# Design review: a minibinder for bacterial acylphosphatase

Target, bacterial acylphosphatase: MTVRWLVRGRVQGVGFRYFVIRRAQAVGLAGWARNLPDGGVEVVARGTDDQLAALENALRVGPPRAEVTGVERQEVPDDPTLPKSFDIR

Starting binder: SKTNLSDDEIDEIQDETFKGLKEMYLEFLKERGLDFEDPESKARYDEYMEKLMEMIQEYIDEHPDATMDDMRAHKEEALEEIRKLMEQ

Here is the predicted structure of the unmutated complex.
Amino acid sequence: MTVRWLVRGRVQGVGFRYFVIRRAQAVGLAGWARNLPDGGVEVVARGTDDQLAALENALRVGPPRAEVTGVERQEVPDDPTLPKSFDIR
Amino acid sequence: SKTNLSDDEIDEIQDETFKGLKEMYLEFLKERGLDFEDPESKARYDEYMEKLMEMIQEYIDEHPDATMDDMRAHKEEALEEIRKLMEQ
């Protein structure tokens, strides 16, 4: 299944996208993360429910310098073409 | 953070640094006939990503007046330190 998260807070300039890559790779998720113009981070990932739940829990914490104030989850149409390497966009 | 750098500038340095790491690491693996998709190769890459992030963030904390030129020089020093670790 494929999920999209919108992460809000102090989440740019703090290594958030690289934190996401490391966590996603550790659990075996395909996908990507990118900075949004409004200061948030968008994360799209594909995997099992357990893998996706693990990443979501990590997003709510973030790296030490981040201050996460919200994580909005959206289920989206499944996309098997998402990169296995988990990319920065 | 008390740095003079904007979030965009910090993210730019991080992007440059991790691009440099990936290029250097893929070359290292190629020279040794190793595959990035091997679990050991991925775990080693993860360790280098962590070290580089710590080095960059520590430098920003210690040098709030650092310019982008200072950050790029530090990035090159950090990448060279990782290269030395890779060759061990």

All structures and effects on binding described here are computed, not measured.

## Round 1: D11→K

The change D11→K, in the binder's first helix, is predicted to diminish binding sharply. The aspartate hydrogen-bonds to target N35 and the backbone of target G13. With lysine, the binder adopts a different pose, in which the new side chain only grazes target Q25 and S85. A long, positive side chain probably cannot replace a compact hydrogen-bond acceptor here. The starting design remains the running best.

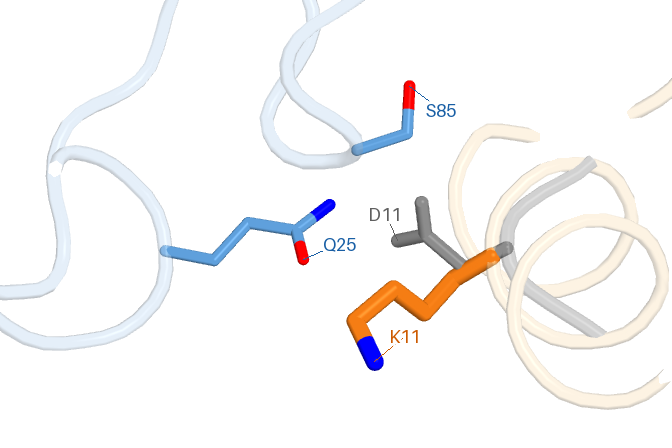
D11→K near target Q25 and S85, with the old binder laid onto the new pose, the old side chain in gray, the new one in orange and target residues in blue. These views use one predicted model apiece and draw its polar contacts as dashes; the description keeps to bonds found in a majority of the models.

## Round 2: D38→E

With D38→E, in a binder loop, the modelled interface is essentially unchanged. Neither residue makes lasting contact with the target, so lengthening the side chain while keeping its charge presumably matters little. The change is not kept.

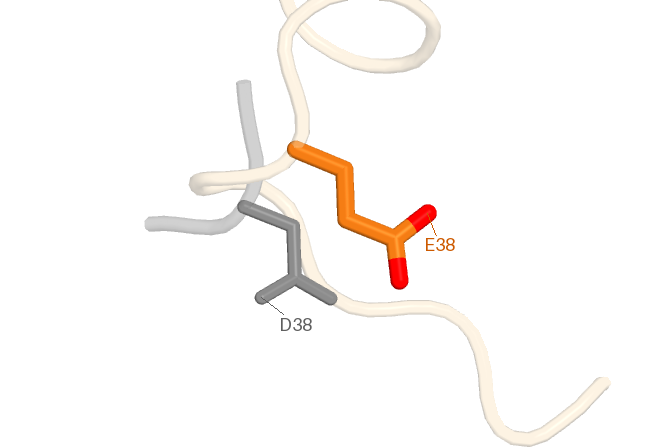
D38→E, with no target residue near enough to draw.

## Round 3: M49→I

M49→I, in the second helix, ranks worse than the running best. Methionine lies against target Y18 and R22, whereas isoleucine reaches only R22. New contacts elsewhere, from binder Q14 and D15 to target Y18 and from binder F18 to target I21, do not compensate. The longer, more flexible methionine seems better able to span this surface, and it stays.

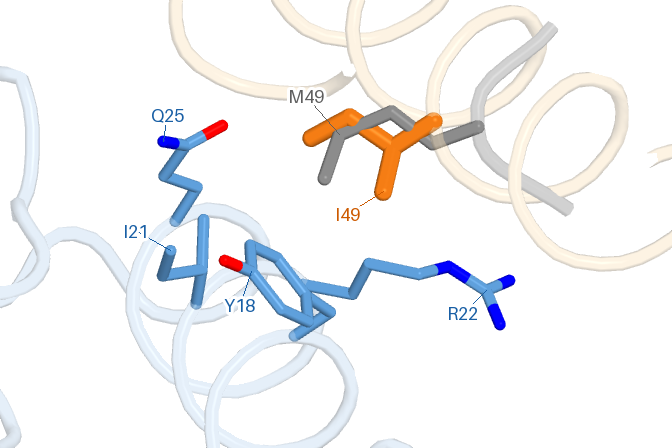
M49→I beside target Y18, I21, R22 and Q25.

## Round 4: Q57→Y

The modelled interface improves with Q57→Y in the second helix. Glutamine rests against target R65 alone. Tyrosine keeps that contact, adds packing against target V14 and hydrogen-bonds to the backbone of target G13, V14 and G15. Binder Q14 also settles against target Y18. The ring plausibly fills space beside the target loop that glutamine leaves open. This design becomes the running best.

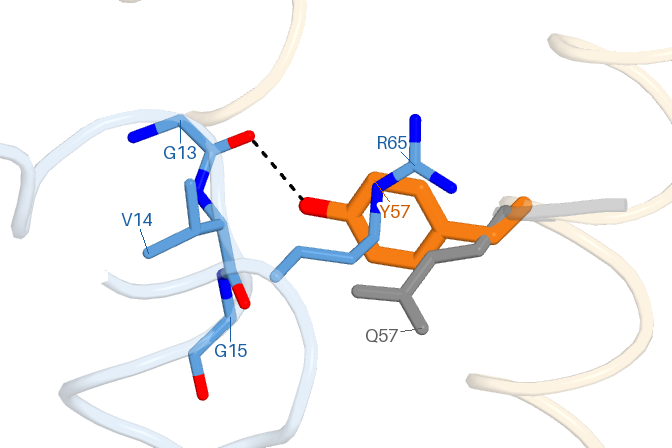
Q57→Y with target G13, V14, G15 and R65.

## Round 5: D15→W/F36→G

Combining D15→W in the first helix with F36→G in a loop ranks far worse. The aspartate forms a salt bridge with target R17 and a hydrogen bond with target Y18, while binder F36 has no stable contact with the target. The variant cannot be placed reliably, so its contacts are unknown. Trading the charge pair for a bulky ring is a likely cause, but glycine could also loosen the binder's fold. Both changes are dropped.

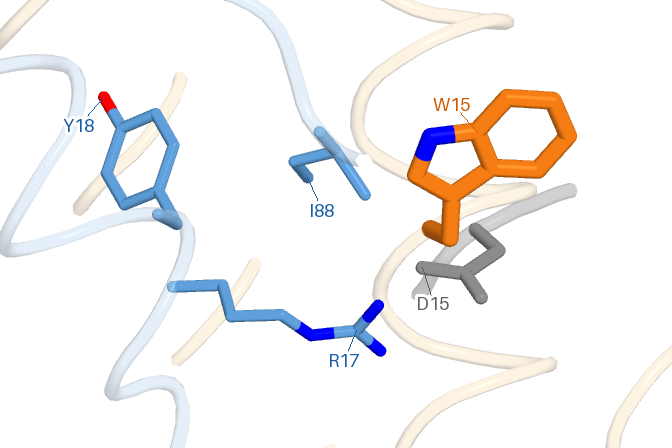
D15→W with target R17, Y18 and I88.

## Round 6: D46→N

In the second helix, D46→N is computed to be unfavorable. The aspartate makes a salt bridge with target R22, while asparagine only brushes target R22 and Q25. Because the two side chains are nearly the same size, the lost negative charge is the likely explanation. D46 is retained.

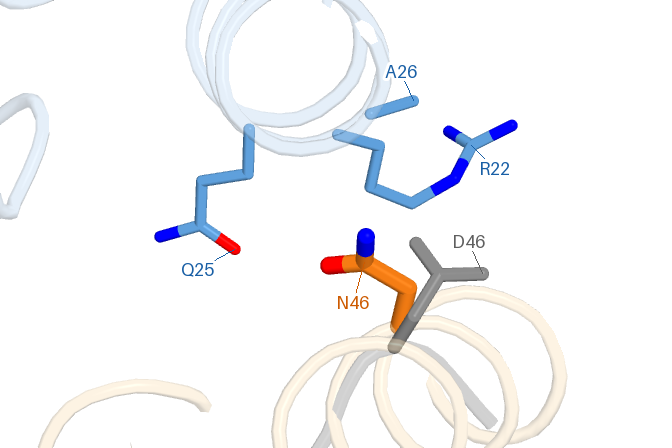
D46→N near target R22, Q25 and A26.

## Round 7: P39→K/Y57→F

Together, P39→K/Y57→F, both in the second helix, are predicted to boost binding. Phenylalanine gives up tyrosine's hydrogen bonds to the target backbone but still sits against target V14 and R65, so those bonds appear dispensable. Binder position 39 has no persistent target contact before or after, though replacing proline might steady the helix. Neither change can be credited alone, and both enter the running best.

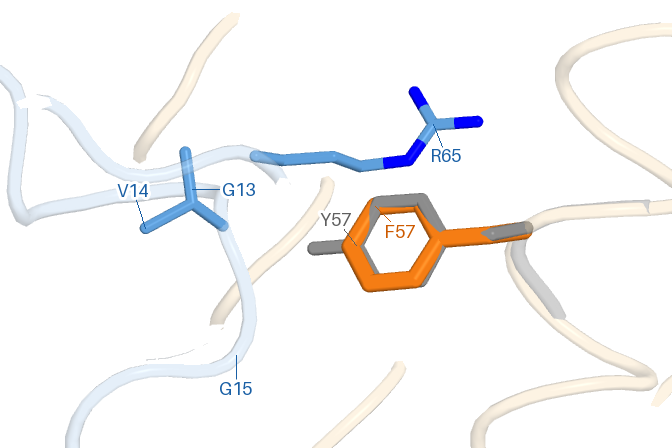
Y57→F alongside target G13, V14, G15 and R65.

## Round 8: Q14→I

Q14→I, in the first helix, ranks better than the running best. Both residues lean on target Y18, but isoleucine offers the ring a wholly nonpolar surface, which probably suits it better. Binder D15 also gains packing against target Y18, while binder M49 loses touch with target I21. The change is carried forward.

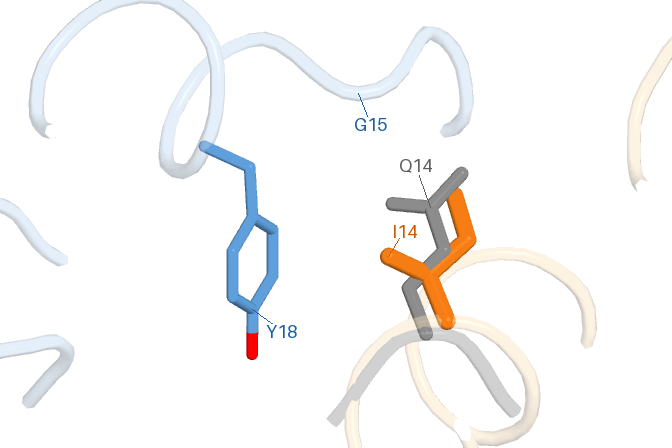
Q14→I next to target G15 and Y18.

## Round 9: D11→V

The modelled interface deteriorates severely with D11→V in the first helix. Valine's side chain cannot make the aspartate's hydrogen bonds to target N35 and the G13 backbone, and no dependable binding pose emerges. Taken with the lysine result, this suggests that the carboxylate helps position the binder on the target loop. D11 stays.

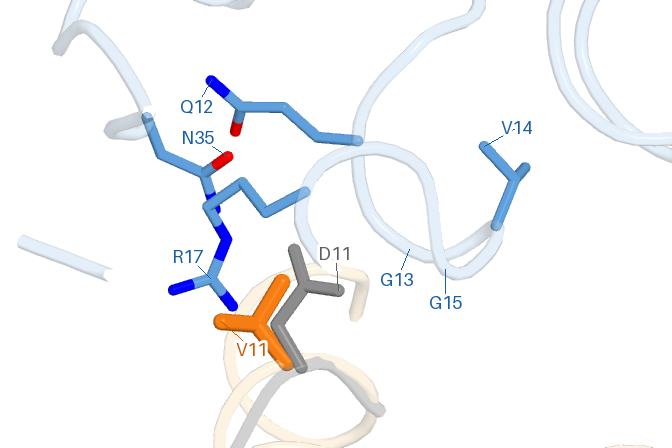
D11→V, with the variant laid onto the earlier design's pose, among target Q12, G13, V14, G15, R17 and N35.

## Round 10: D15→N

D15→N, in the first helix, is computed to be strongly unfavorable. Asparagine still hydrogen-bonds to target Y18, but loses the packing against that ring and the salt bridge to target R17. Binder M53 also parts from target Y18. So large an effect from so similar a shape points to the charge as the important feature. The running best keeps D15.

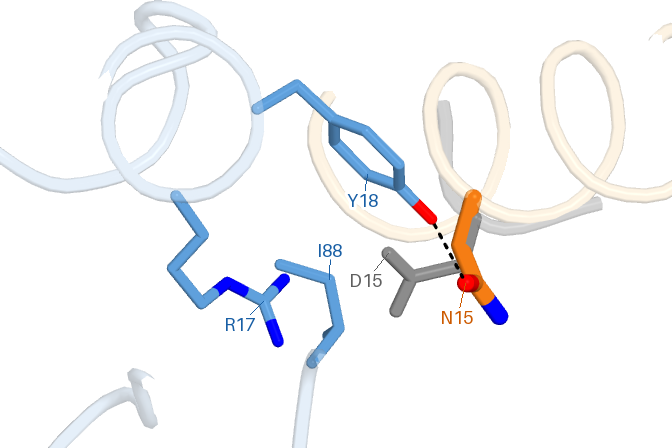
D15→N facing target R17, Y18 and I88.

## Round 11: F18→L

The first-helix change F18→L is predicted to diminish binding. Leucine still meets target Y18, but the second helix loses packing: binder M49 against target Y18, binder E50 against target R22 and binder M53 against target G15. Only binder D46 gains some, against target R22. The larger aromatic ring may support the fit of neighboring side chains, and F18 is retained.

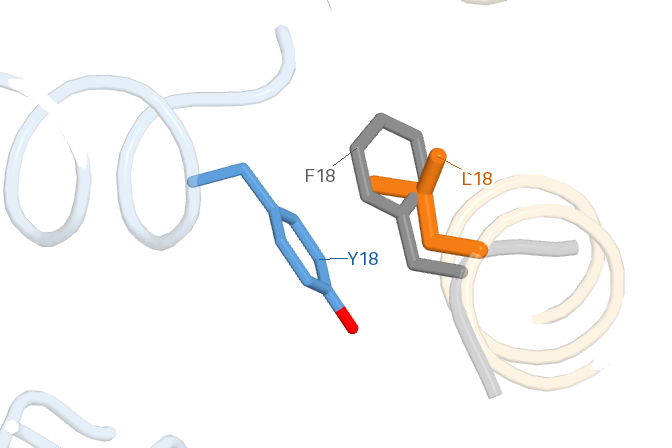
F18→L against target Y18.

## Round 12: I14→T

With I14→T in the first helix, the design ranks worse. Isoleucine sits against target Y18, whereas threonine only skims target R17 and Y18. Added contacts from binder F57 to target G13 and G15 do not make up the difference. Threonine is branched like isoleucine but smaller and polar, so it probably covers the ring less well. The change is discarded.

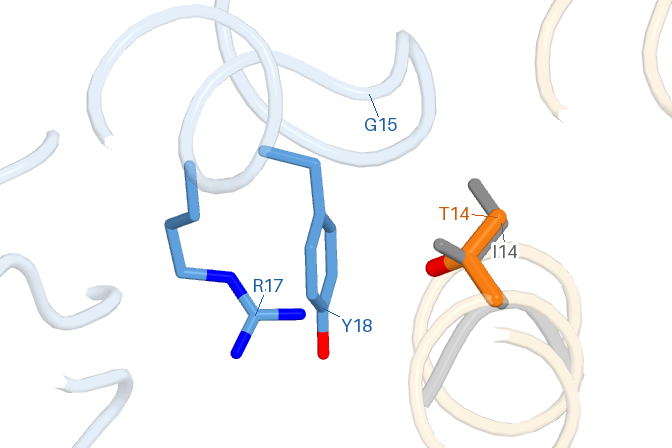
I14→T near target G15, R17 and Y18.

## Round 13: I14→Y

At the same position, I14→Y is computed to be unfavorable. Tyrosine keeps the contact with target Y18 and also reaches target G15, while binder D46 gains packing against target R22. The contacts do not explain the decline, though a large ring with a polar tip may fit less comfortably. I14 stays.

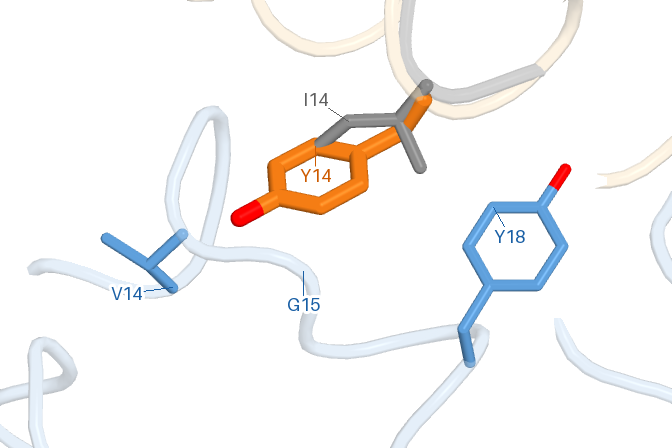
I14→Y with target V14, G15 and Y18.

## Round 14: D8→Y/F18→R

The first-helix pair D8→Y/F18→R is predicted to diminish binding greatly. Binder position 8 loses only a glancing contact with target Q12. Arginine, like phenylalanine, lies against target Y18, but binder I14 and D15 lose their packing on that ring, and D15 its hydrogen bond to it. A positive charge may disturb this cluster, although the two changes are not tested separately. Neither is kept.

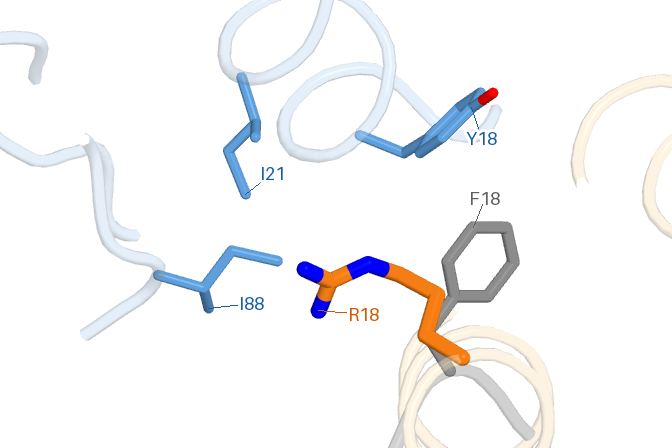
F18→R beside target Y18, I21 and I88.

## Round 15: F18→V

Under F18→V, in the first helix, the modelled interface deteriorates. Valine still touches target Y18, and binder F57 gains a contact with target G13. However, binder M49, E50 and M53 lose the same packing as with leucine. The repeated pattern suggests that smaller aliphatic side chains cannot support the second helix's fit as phenylalanine does. F18 remains.

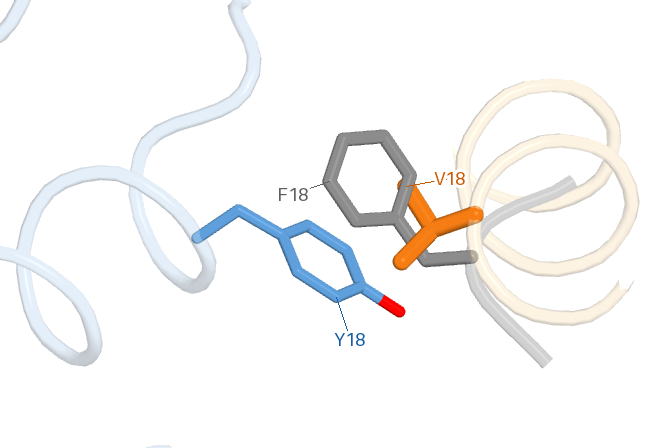
F18→V next to target Y18.

## Round 16: D7→Q/F57→H

D7→Q/F57→H, in the first and second helices respectively, ranks far worse. The aspartate rests against target Q12 and G13. Glutamine keeps to target Q12 and hydrogen-bonds to its backbone, but leaves G13. Histidine preserves the contacts with target V14 and R65 and adds a hydrogen bond to the target G13 backbone, while binder D15 loses packing against target Y18. The contacts hardly account for so large a drop. Burying a more polar ring may be costly, but either change could be responsible, and both are dropped.

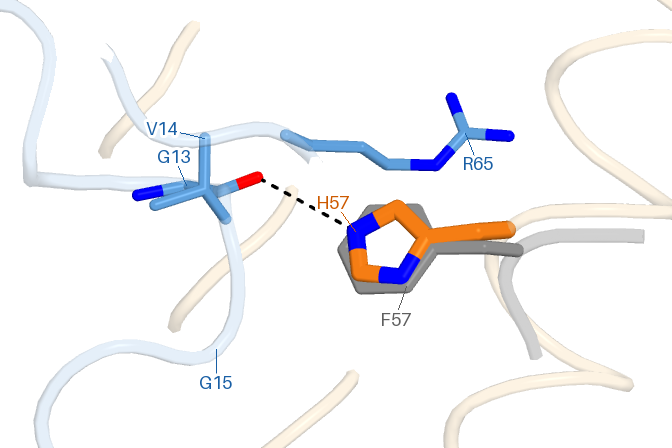
F57→H among target G13, V14, G15 and R65.

## The final design

The overall best is the design from round 8. It carries Q14→I/P39→K/Q57→F relative to the starting binder and ranks far better, with a confidently predicted interface.

Final binder: SKTNLSDDEIDEIIDETFKGLKEMYLEFLKERGLDFEDKESKARYDEYMEKLMEMIFEYIDEHPDATMDDMRAHKEEALEEIRKLMEQ

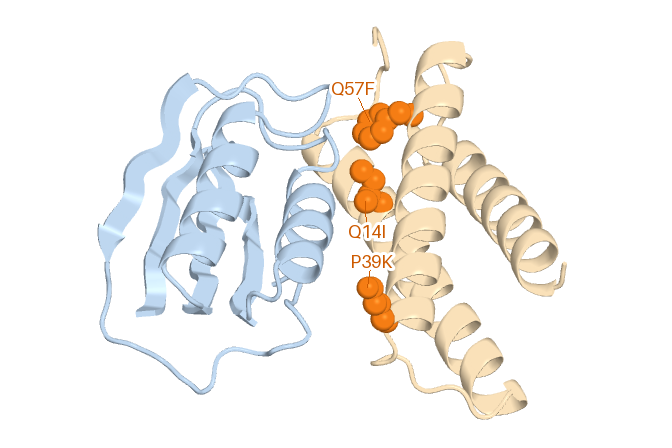
The whole final complex, with the target in pale blue, the binder in pale orange and side chains that differ from the start as orange spheres.

## What this target wants from a binder

The predictions favor aspartates at binder positions 11 and 15. D11 hydrogen-bonds to target N35 and the G13 backbone, while D15 pairs with target R17. Along the second helix, binder D46 and E50 meet target R22, and binder D61 meets target R65, although E50 and D61 are untested.

Around target Y18, the predictions favor well-fitted nonpolar side chains: isoleucine at binder position 14, phenylalanine at 18 and methionine at 49, with the untested M53 alongside. At binder position 57, they favor an aromatic ring against target V14 and R65, with no apparent need for a hydroxyl.

They argue against removing the negative charge at binder positions 11, 15 or 46, shrinking F18, replacing M49 with a shorter branched residue, or making position 14 polar or bulky. Extra hydrogen bonds or contacts alone are no assurance of better predicted binding.